# Side-chain swaps in a minibinder against a DUF1659 protein

The target is a DUF1659 domain-containing protein from Desulfitobacteriaceae.

Target sequence: MAVTEITLDSILSTKYQTGTTPAGGPVTRKRSLNYVKPTATSQDIYDVAAALSSLSQYPLLNVLLSKNWELIDE

Starting binder: MKKKIEELSEEQKKAFYEFFEKVKDIKKGSKIEEKFVKFFYSLGKIGVREENEEEALKNLLELLIEFYEEDKKELLN

Backbone model:
């Protein structure tokens, strides 16, 4: 009768600019770290993303945090 | 001390050292090494799920190798 939520792993993604399109917009690359604990705070996530981006020569455009849930009917 | 290497599992330590073997031109004490240490320290704050630890380590190593390979290409330019 009840649908429940199961909290899944979070995904930390960074987007950075690797080039420029002919129209002048950015060419981007996204890299992801999977299996992050869902309890991680946005600040700590951002701090990890910043540390990762310091390894790259390319400018960091975005830090993305994906949260996921599984819905089950039990 | 802010290094978290000793807190890693034996599989994580093995993969960490495999990474350093692949990038053996990184000098001890270099700025590149410092950036990797800072990353591992920051990673300890968010953690990974224990039930997926093996897959998480593989994902982490691939990510770190990609970052290192990009820097290496720029040094050759």

All structures and outcomes here come from computation, and none has been measured.

## G to Y at position 47

Q: The binder's loop residue G47 makes a backbone hydrogen bond with target K37. What happens when it becomes tyrosine?

A: The swap is predicted to be tolerated, and the starting design remains the incumbent, the best so far. Y47 rests against target L33, and binder I46 takes over the K37 bond, but binder R49 loses its salt bridge to target D9. Gains and losses may cancel.

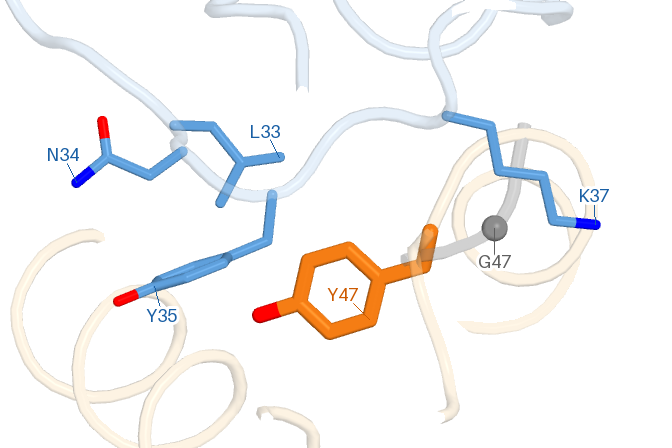
G to Y at position 47, with the old residue in gray, the new in orange, and target L33, N34, Y35 and K37 in blue. Here and below, any dashes link polar atoms that lie close in one sampled model; the text goes by what most predictions agree on, which may be fewer bonds.

## L to F at position 43

Q: In binder helix 3, L43 only grazes target L33 and V48. How does phenylalanine compare?

A: The modelled interaction gets stronger, making this candidate the incumbent. F43 packs against target L33. The larger ring probably fills hydrophobic space that leucine hardly reaches, outweighing the loss of polar links from binder R49 and N52 to target D9.

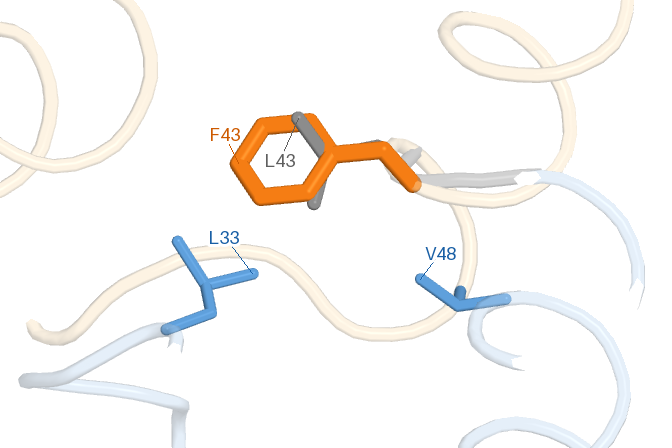
L to F at position 43, beside target L33 and V48.

## K to Q at position 35, E to Y at 70, L to V at 75

Q: Binder K35, in helix 3, hydrogen-bonds to the backbone of target S54. In helix 4, E70 forms salt bridges with target R29 and R31, and L75 touches target L55. What do glutamine, tyrosine and valine do in their places?

A: Together they are predicted to be neutral, so the incumbent stays. Q35 meets target L55, Y70 makes a backbone hydrogen bond to target Q57, and V75 has no lasting contact. Binder D71 now pairs with target R29, perhaps offsetting the lost bridges.

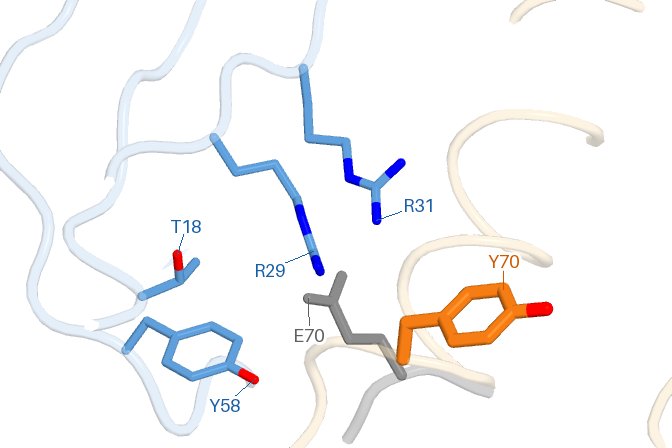
E to Y at position 70, with target T18, R29, R31 and Y58.

## A to L at position 56

Q: A56, in binder helix 4, lies against target Y35. What is the effect of leucine?

A: It is predicted to destabilize the complex and is dropped. L56 reaches target L33 as well as Y35, while binder R49 loses its backbone bond to Y35. The extra bulk may disturb a close fit.

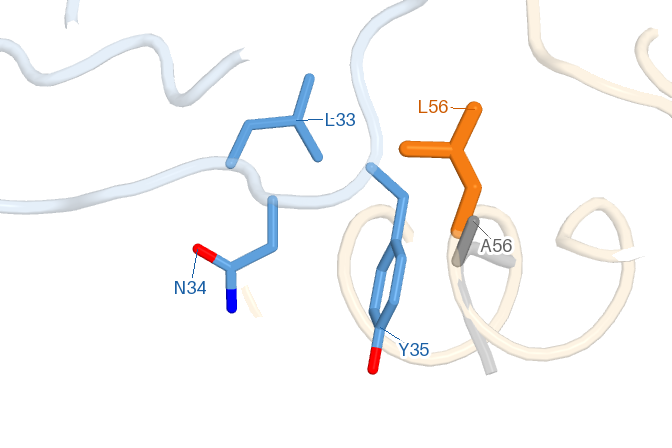
A to L at position 56, near target L33, N34 and Y35.

## F to V at position 39

Q: From binder helix 3, F39 contacts V48, A51 and L52 on a target helix. How does valine fare?

A: This swap is expected to enhance affinity and joins F43 in the incumbent. V39 retains target A51 and L52. Binder K45 gains a salt bridge to target D44, and binder R49 and N52 regain their links to target D9. A smaller side chain may let the helices settle together more comfortably.

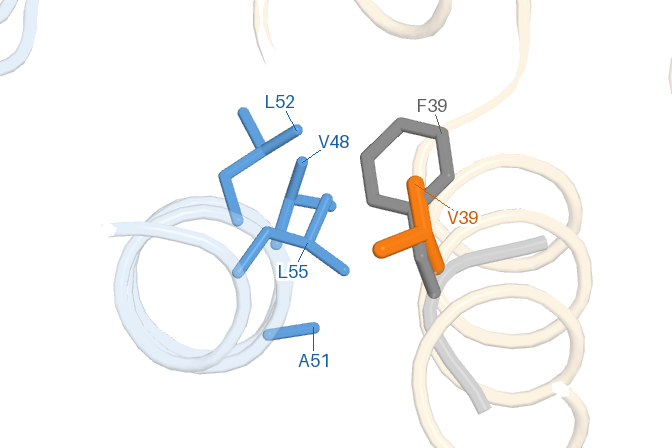
F to V at position 39, with target V48, A51, L52 and L55.

## S to L at position 42

Q: S42, in binder helix 3, touches target V48. What does leucine change?

A: Predicted binding hardly moves, and serine stays. L42 contacts target D47 instead, a charged partner that probably offers a hydrophobic side chain little.

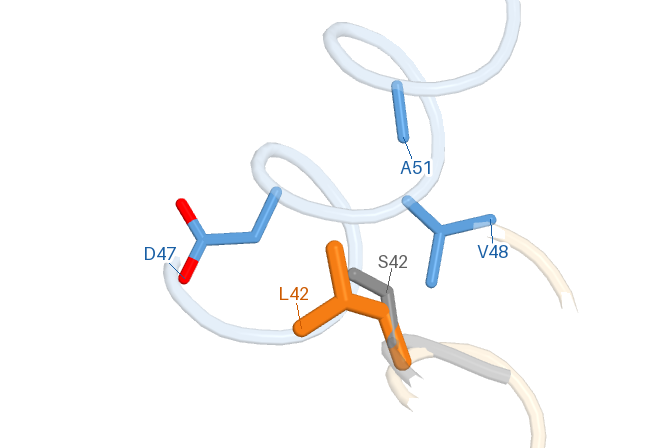
S to L at position 42, near target D47, V48 and A51.

## K to I at position 38, G to W at 47, E to W at 66

Q: Binder K38, in helix 3, skims target A51, loop residue G47 bonds to target K37, and E66, in helix 4, pairs with target R31. What follows from isoleucine and two tryptophans?

A: The combination is predicted to be severely damaging and is discarded. I38 and W47 make only marginal contact, while W66 leans on target R29 and R31. Salt bridges to target R31, D44 and D9 disappear, which may explain the drop, though no single swap can be blamed.

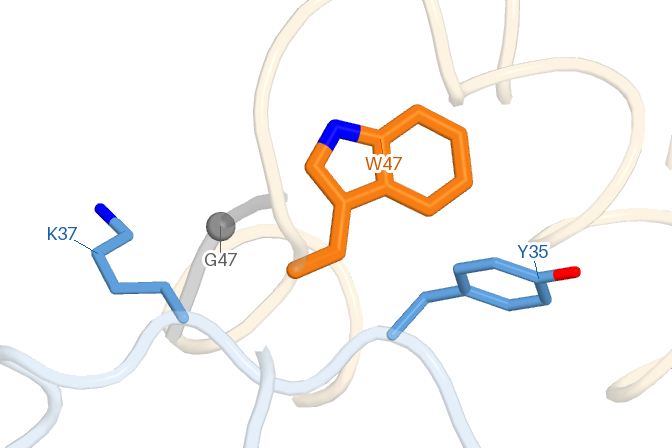
G to W at position 47, beside target Y35 and K37.

## A to M at position 56

Q: What if binder A56, facing target Y35, becomes a flexible methionine?

A: The modelled interaction gets weaker, so alanine remains. M56 spreads over target L33, Y35 and V36, but binder G47 loses its backbone bond to target K37. As with leucine, added bulk seems to come at the binder loop's expense.

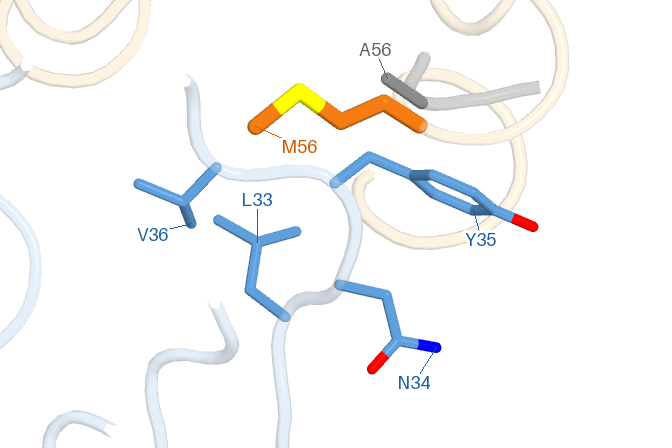
A to M at position 56, with target L33, N34, Y35 and V36.

## F to Y at position 67

Q: F67, in binder helix 4, nestles among target Y16, R31, L52, L55 and S56. Does adding a hydroxyl matter?

A: Tyrosine is predicted to be tolerated, without displacing the incumbent. It keeps those contacts and hydrogen-bonds to target T14 and Y16. The new bonds may only repay the cost of taking the hydroxyl out of water.

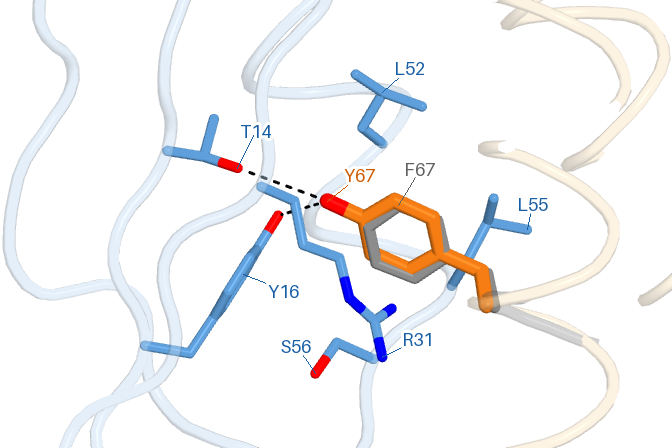
F to Y at position 67, among target T14, Y16, R31, L52, L55 and S56.

## F to Y at position 36

Q: F36, in binder helix 3, rests on target L55. How does tyrosine do here?

A: Expected affinity is about the same, and phenylalanine stays. Y36 still meets target L55, suggesting that either ring can supply this contact.

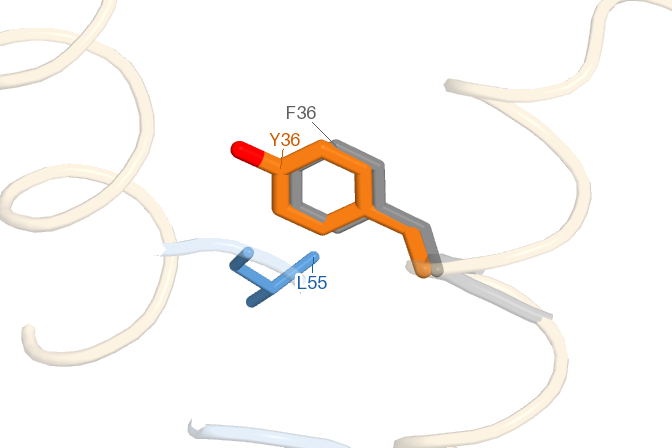
F to Y at position 36, beside target L55.

## N to L at position 59

Q: N59, in binder helix 4, hydrogen-bonds to the backbone of target N34. What happens with leucine?

A: The modelled interaction holds steady, leaving the incumbent in place. L59 and binder V48 both settle against target Y35, and this packing plausibly compensates for the missing bond.

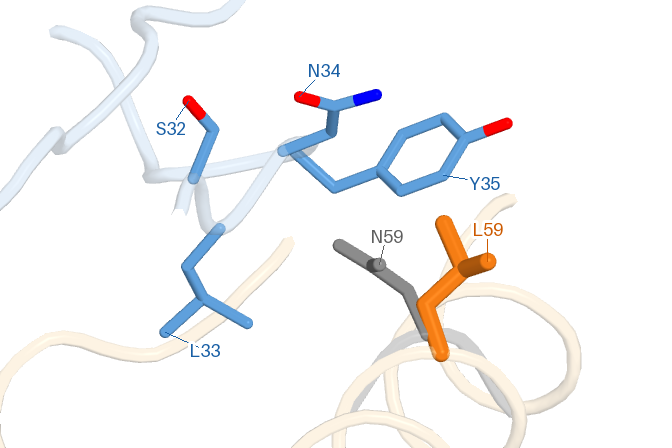
N to L at position 59, with target S32, L33, N34 and Y35.

## A to V at position 56

Q: How does valine compare with the binder's A56 against target Y35?

A: It is expected to reduce affinity sharply and is rejected. V56 still touches Y35, and the contacts do little to explain so large a drop. Valine branches close to the backbone and suits helices less well than alanine, which may be especially costly in a tight spot.

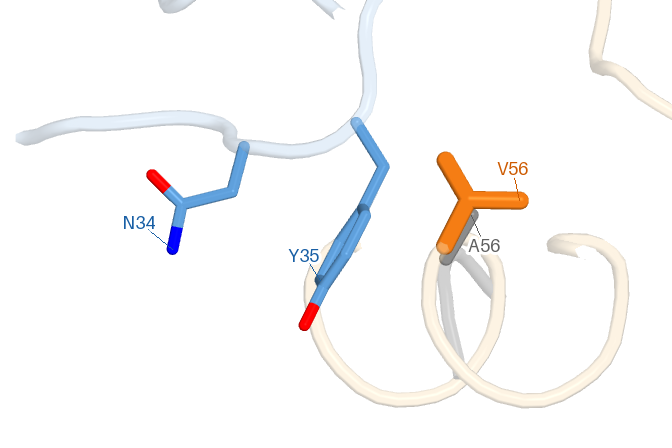
A to V at position 56, near target N34 and Y35.

## L to S at position 64

Q: L64, in binder helix 4, has only glancing contact with target L52 and L55. What does serine do?

A: The swap is predicted to be damaging, so leucine stays. S64 remains marginal to the interface, but binder E74 and L75 lose contact with target Q57 and L55. Leucine may support the binder's own packing and so position the helix.

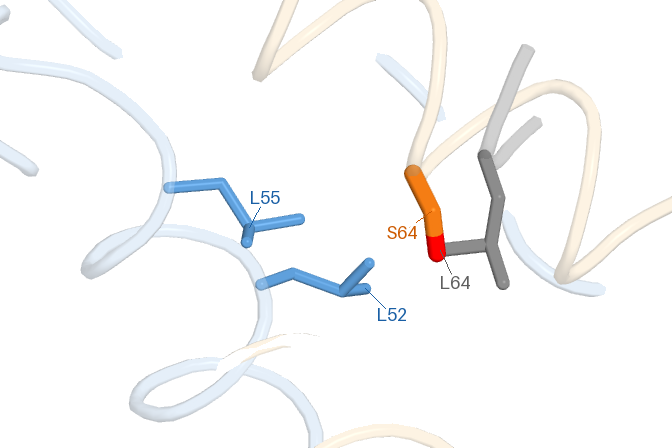
L to S at position 64, with target L52 and L55.

## V to M at position 48

Q: The binder's own V48, in the loop, brushes target Y35 and K37. What is methionine's effect?

A: Modelled binding weakens, and the candidate is set aside. M48 brushes the same residues, so the contacts leave this result unexplained.

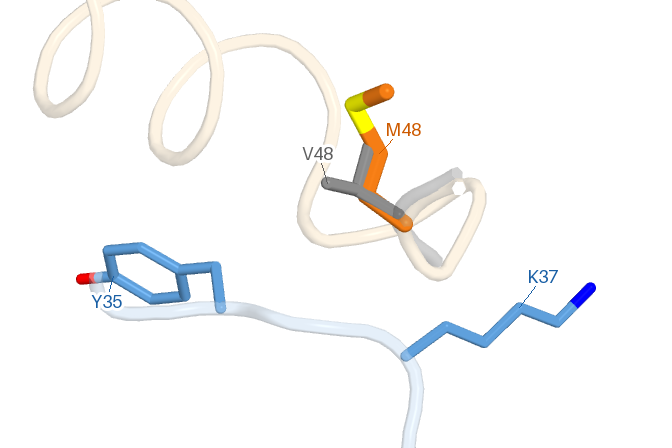
V to M at binder position 48, near target Y35 and K37.

## E to P at position 74

Q: Near the end of binder helix 4, E74 touches target Q57. How does proline fare?

A: It is predicted to destabilize the complex and is not kept. P74 has no stable target contact, and binder D71 and L75 lose contacts along target L55, S56 and Q57. Lacking a backbone amide hydrogen, proline probably distorts this end of the helix.

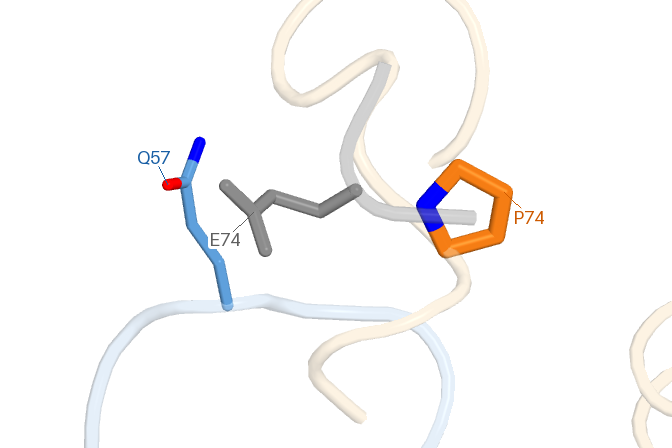
E to P at position 74, beside target Q57.

## N to K at position 59, L to F at 63, E to S at 74

Q: Along binder helix 4, N59 bonds to target N34, L63 contacts target R31, L33 and L52, and E74 meets target Q57. What happens with lysine, phenylalanine and serine?

A: The modelled interaction gets much weaker, and the incumbent stands. K59 lies on target Y35, F63 adds target S32, and S74 retains Q57. Hydrogen bonds to target N34, T7, D9 and Q57 are lost. Crowding by F63 is one possible cause, but that swap is never tested alone.

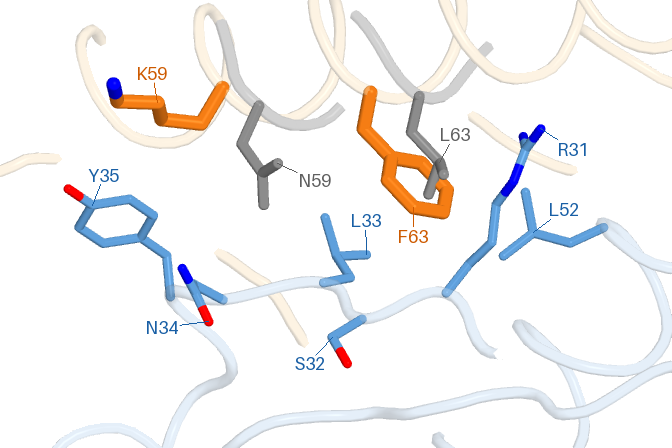
L to F at position 63 and N to K at position 59, with target R31 through Y35 and L52.

## K to E at position 38, K to V at 72, E to K at 74

Q: Binder K38 hardly reaches target A51. In helix 4, K72 has no consistent target partner and E74 touches target Q57. What do glutamate, valine and lysine bring?

A: The trio is predicted to be advantageous, and all three enter the incumbent. E38 packs against target A51 and V72 against target L55, while K74 only grazes Q57. Binder D71 gains a salt bridge to target R31 as binder K45 loses its bridge to target D44. Added hydrophobic cover for L55 may help, but the credit belongs to the set.

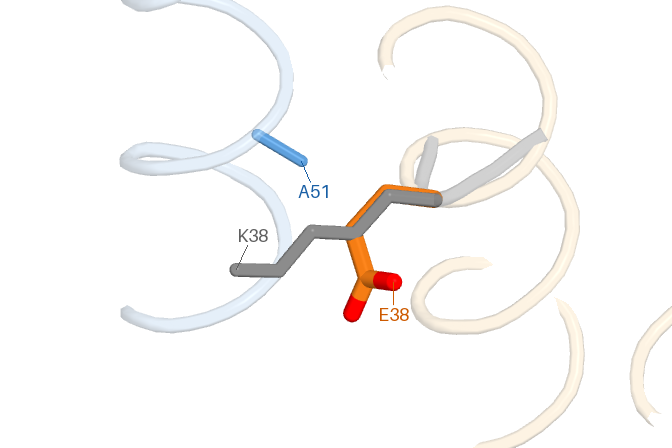
K to E at position 38, beside target A51.

## F to L at position 16, S to L at 42, R to S at 49

Q: Binder F16, in helix 2, makes no sustained target contact, S42 touches target D47 and V48, and loop residue R49 pairs with target D9. How do two leucines and a serine compare?

A: They are expected to reduce affinity greatly, and none is kept. L16 stays off the target, L42 touches target V48, and S49 hydrogen-bonds to target D9 and Y35. Binder K35 lets go of target S54. Since L42 alone is tolerated in an earlier candidate, the lost salt bridge or altered packing within the binder seems a likelier cause.

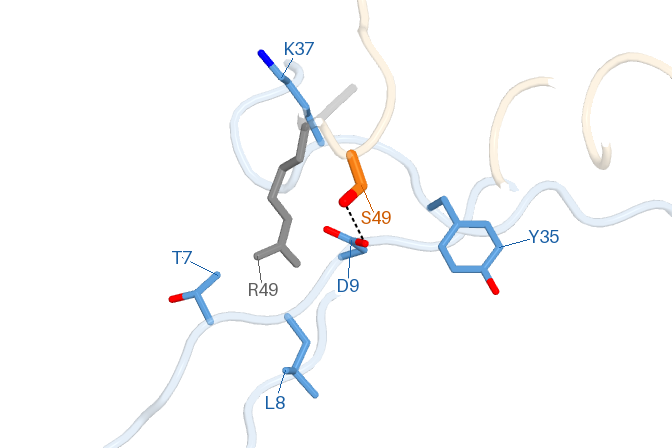
R to S at position 49, with target T7, L8, D9, Y35 and K37.

## F to W at position 36

Q: Binder F36 sits against target L55. What happens when it becomes tryptophan?

A: The swap is predicted to destabilize the complex strongly, so the incumbent stays. W36 still meets L55, but binder K35, E38 and S42 lose packing against target S54, A51 and D47. A site that accepts phenylalanine or tyrosine may be too small for the double ring, which could shift helix 3.

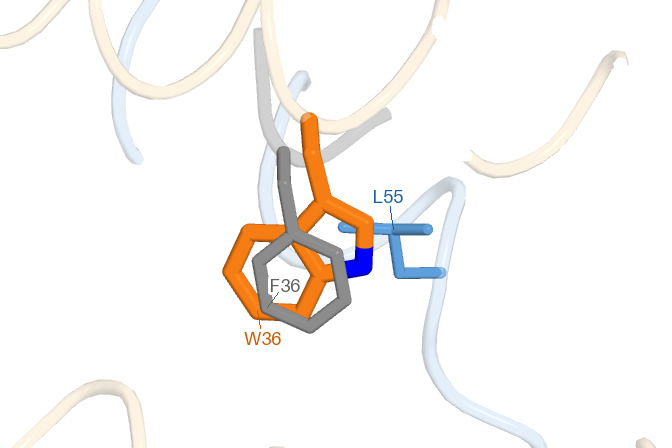
F to W at position 36, beside target L55.

## The best design

The best candidate carries L to F at position 43, F to V at 39, K to E at 38, K to V at 72 and E to K at 74. Its modelled interaction is far stronger than the starting design's, and its interface is predicted with confidence.

Final binder: MKKKIEELSEEQKKAFYEFFEKVKDIKKGSKIEEKFVEVFYSFGKIGVREENEEEALKNLLELLIEFYEEDVKKLLN

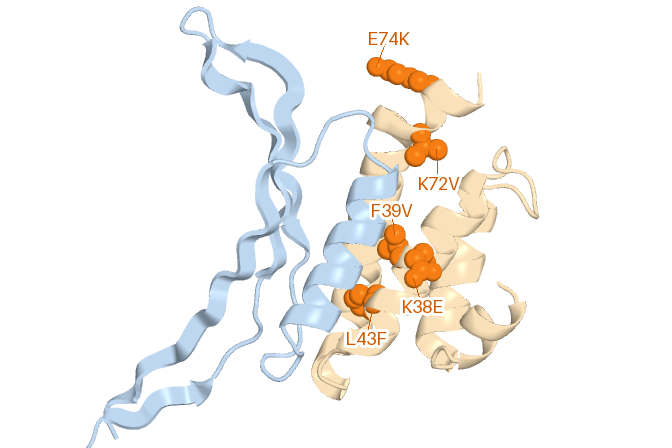
The final complex, with the target in pale blue, the binder in pale orange and side chains that differ from the start as orange spheres.

## What this target wants from a binder

The predictions favor a hydrophobic face fitted closely to target L33, V48, A51, L52 and L55. On the binder, that means a single aromatic ring at 36 and 67, compact valine at 39 and phenylalanine at 43, supported by aliphatic I46, L60, L63 and V72. Position 56, against target Y35, does best with alanine.

Around this face, the favored design matches charges, pairing binder R49 with target D9 and binder E70 and D71 with the target's R29 and R31 patch. Binder K35, G47 and N59 hydrogen-bond to the target backbone, although each can be replaced in some candidate without a predicted loss.

The predictions argue against larger side chains at binder position 56, tryptophan at 36, methionine at 48, serine at 64 and proline at 74. Extra contacts alone do not make a better design here: a side chain is favored when it fits the available space and leaves its neighbors well placed.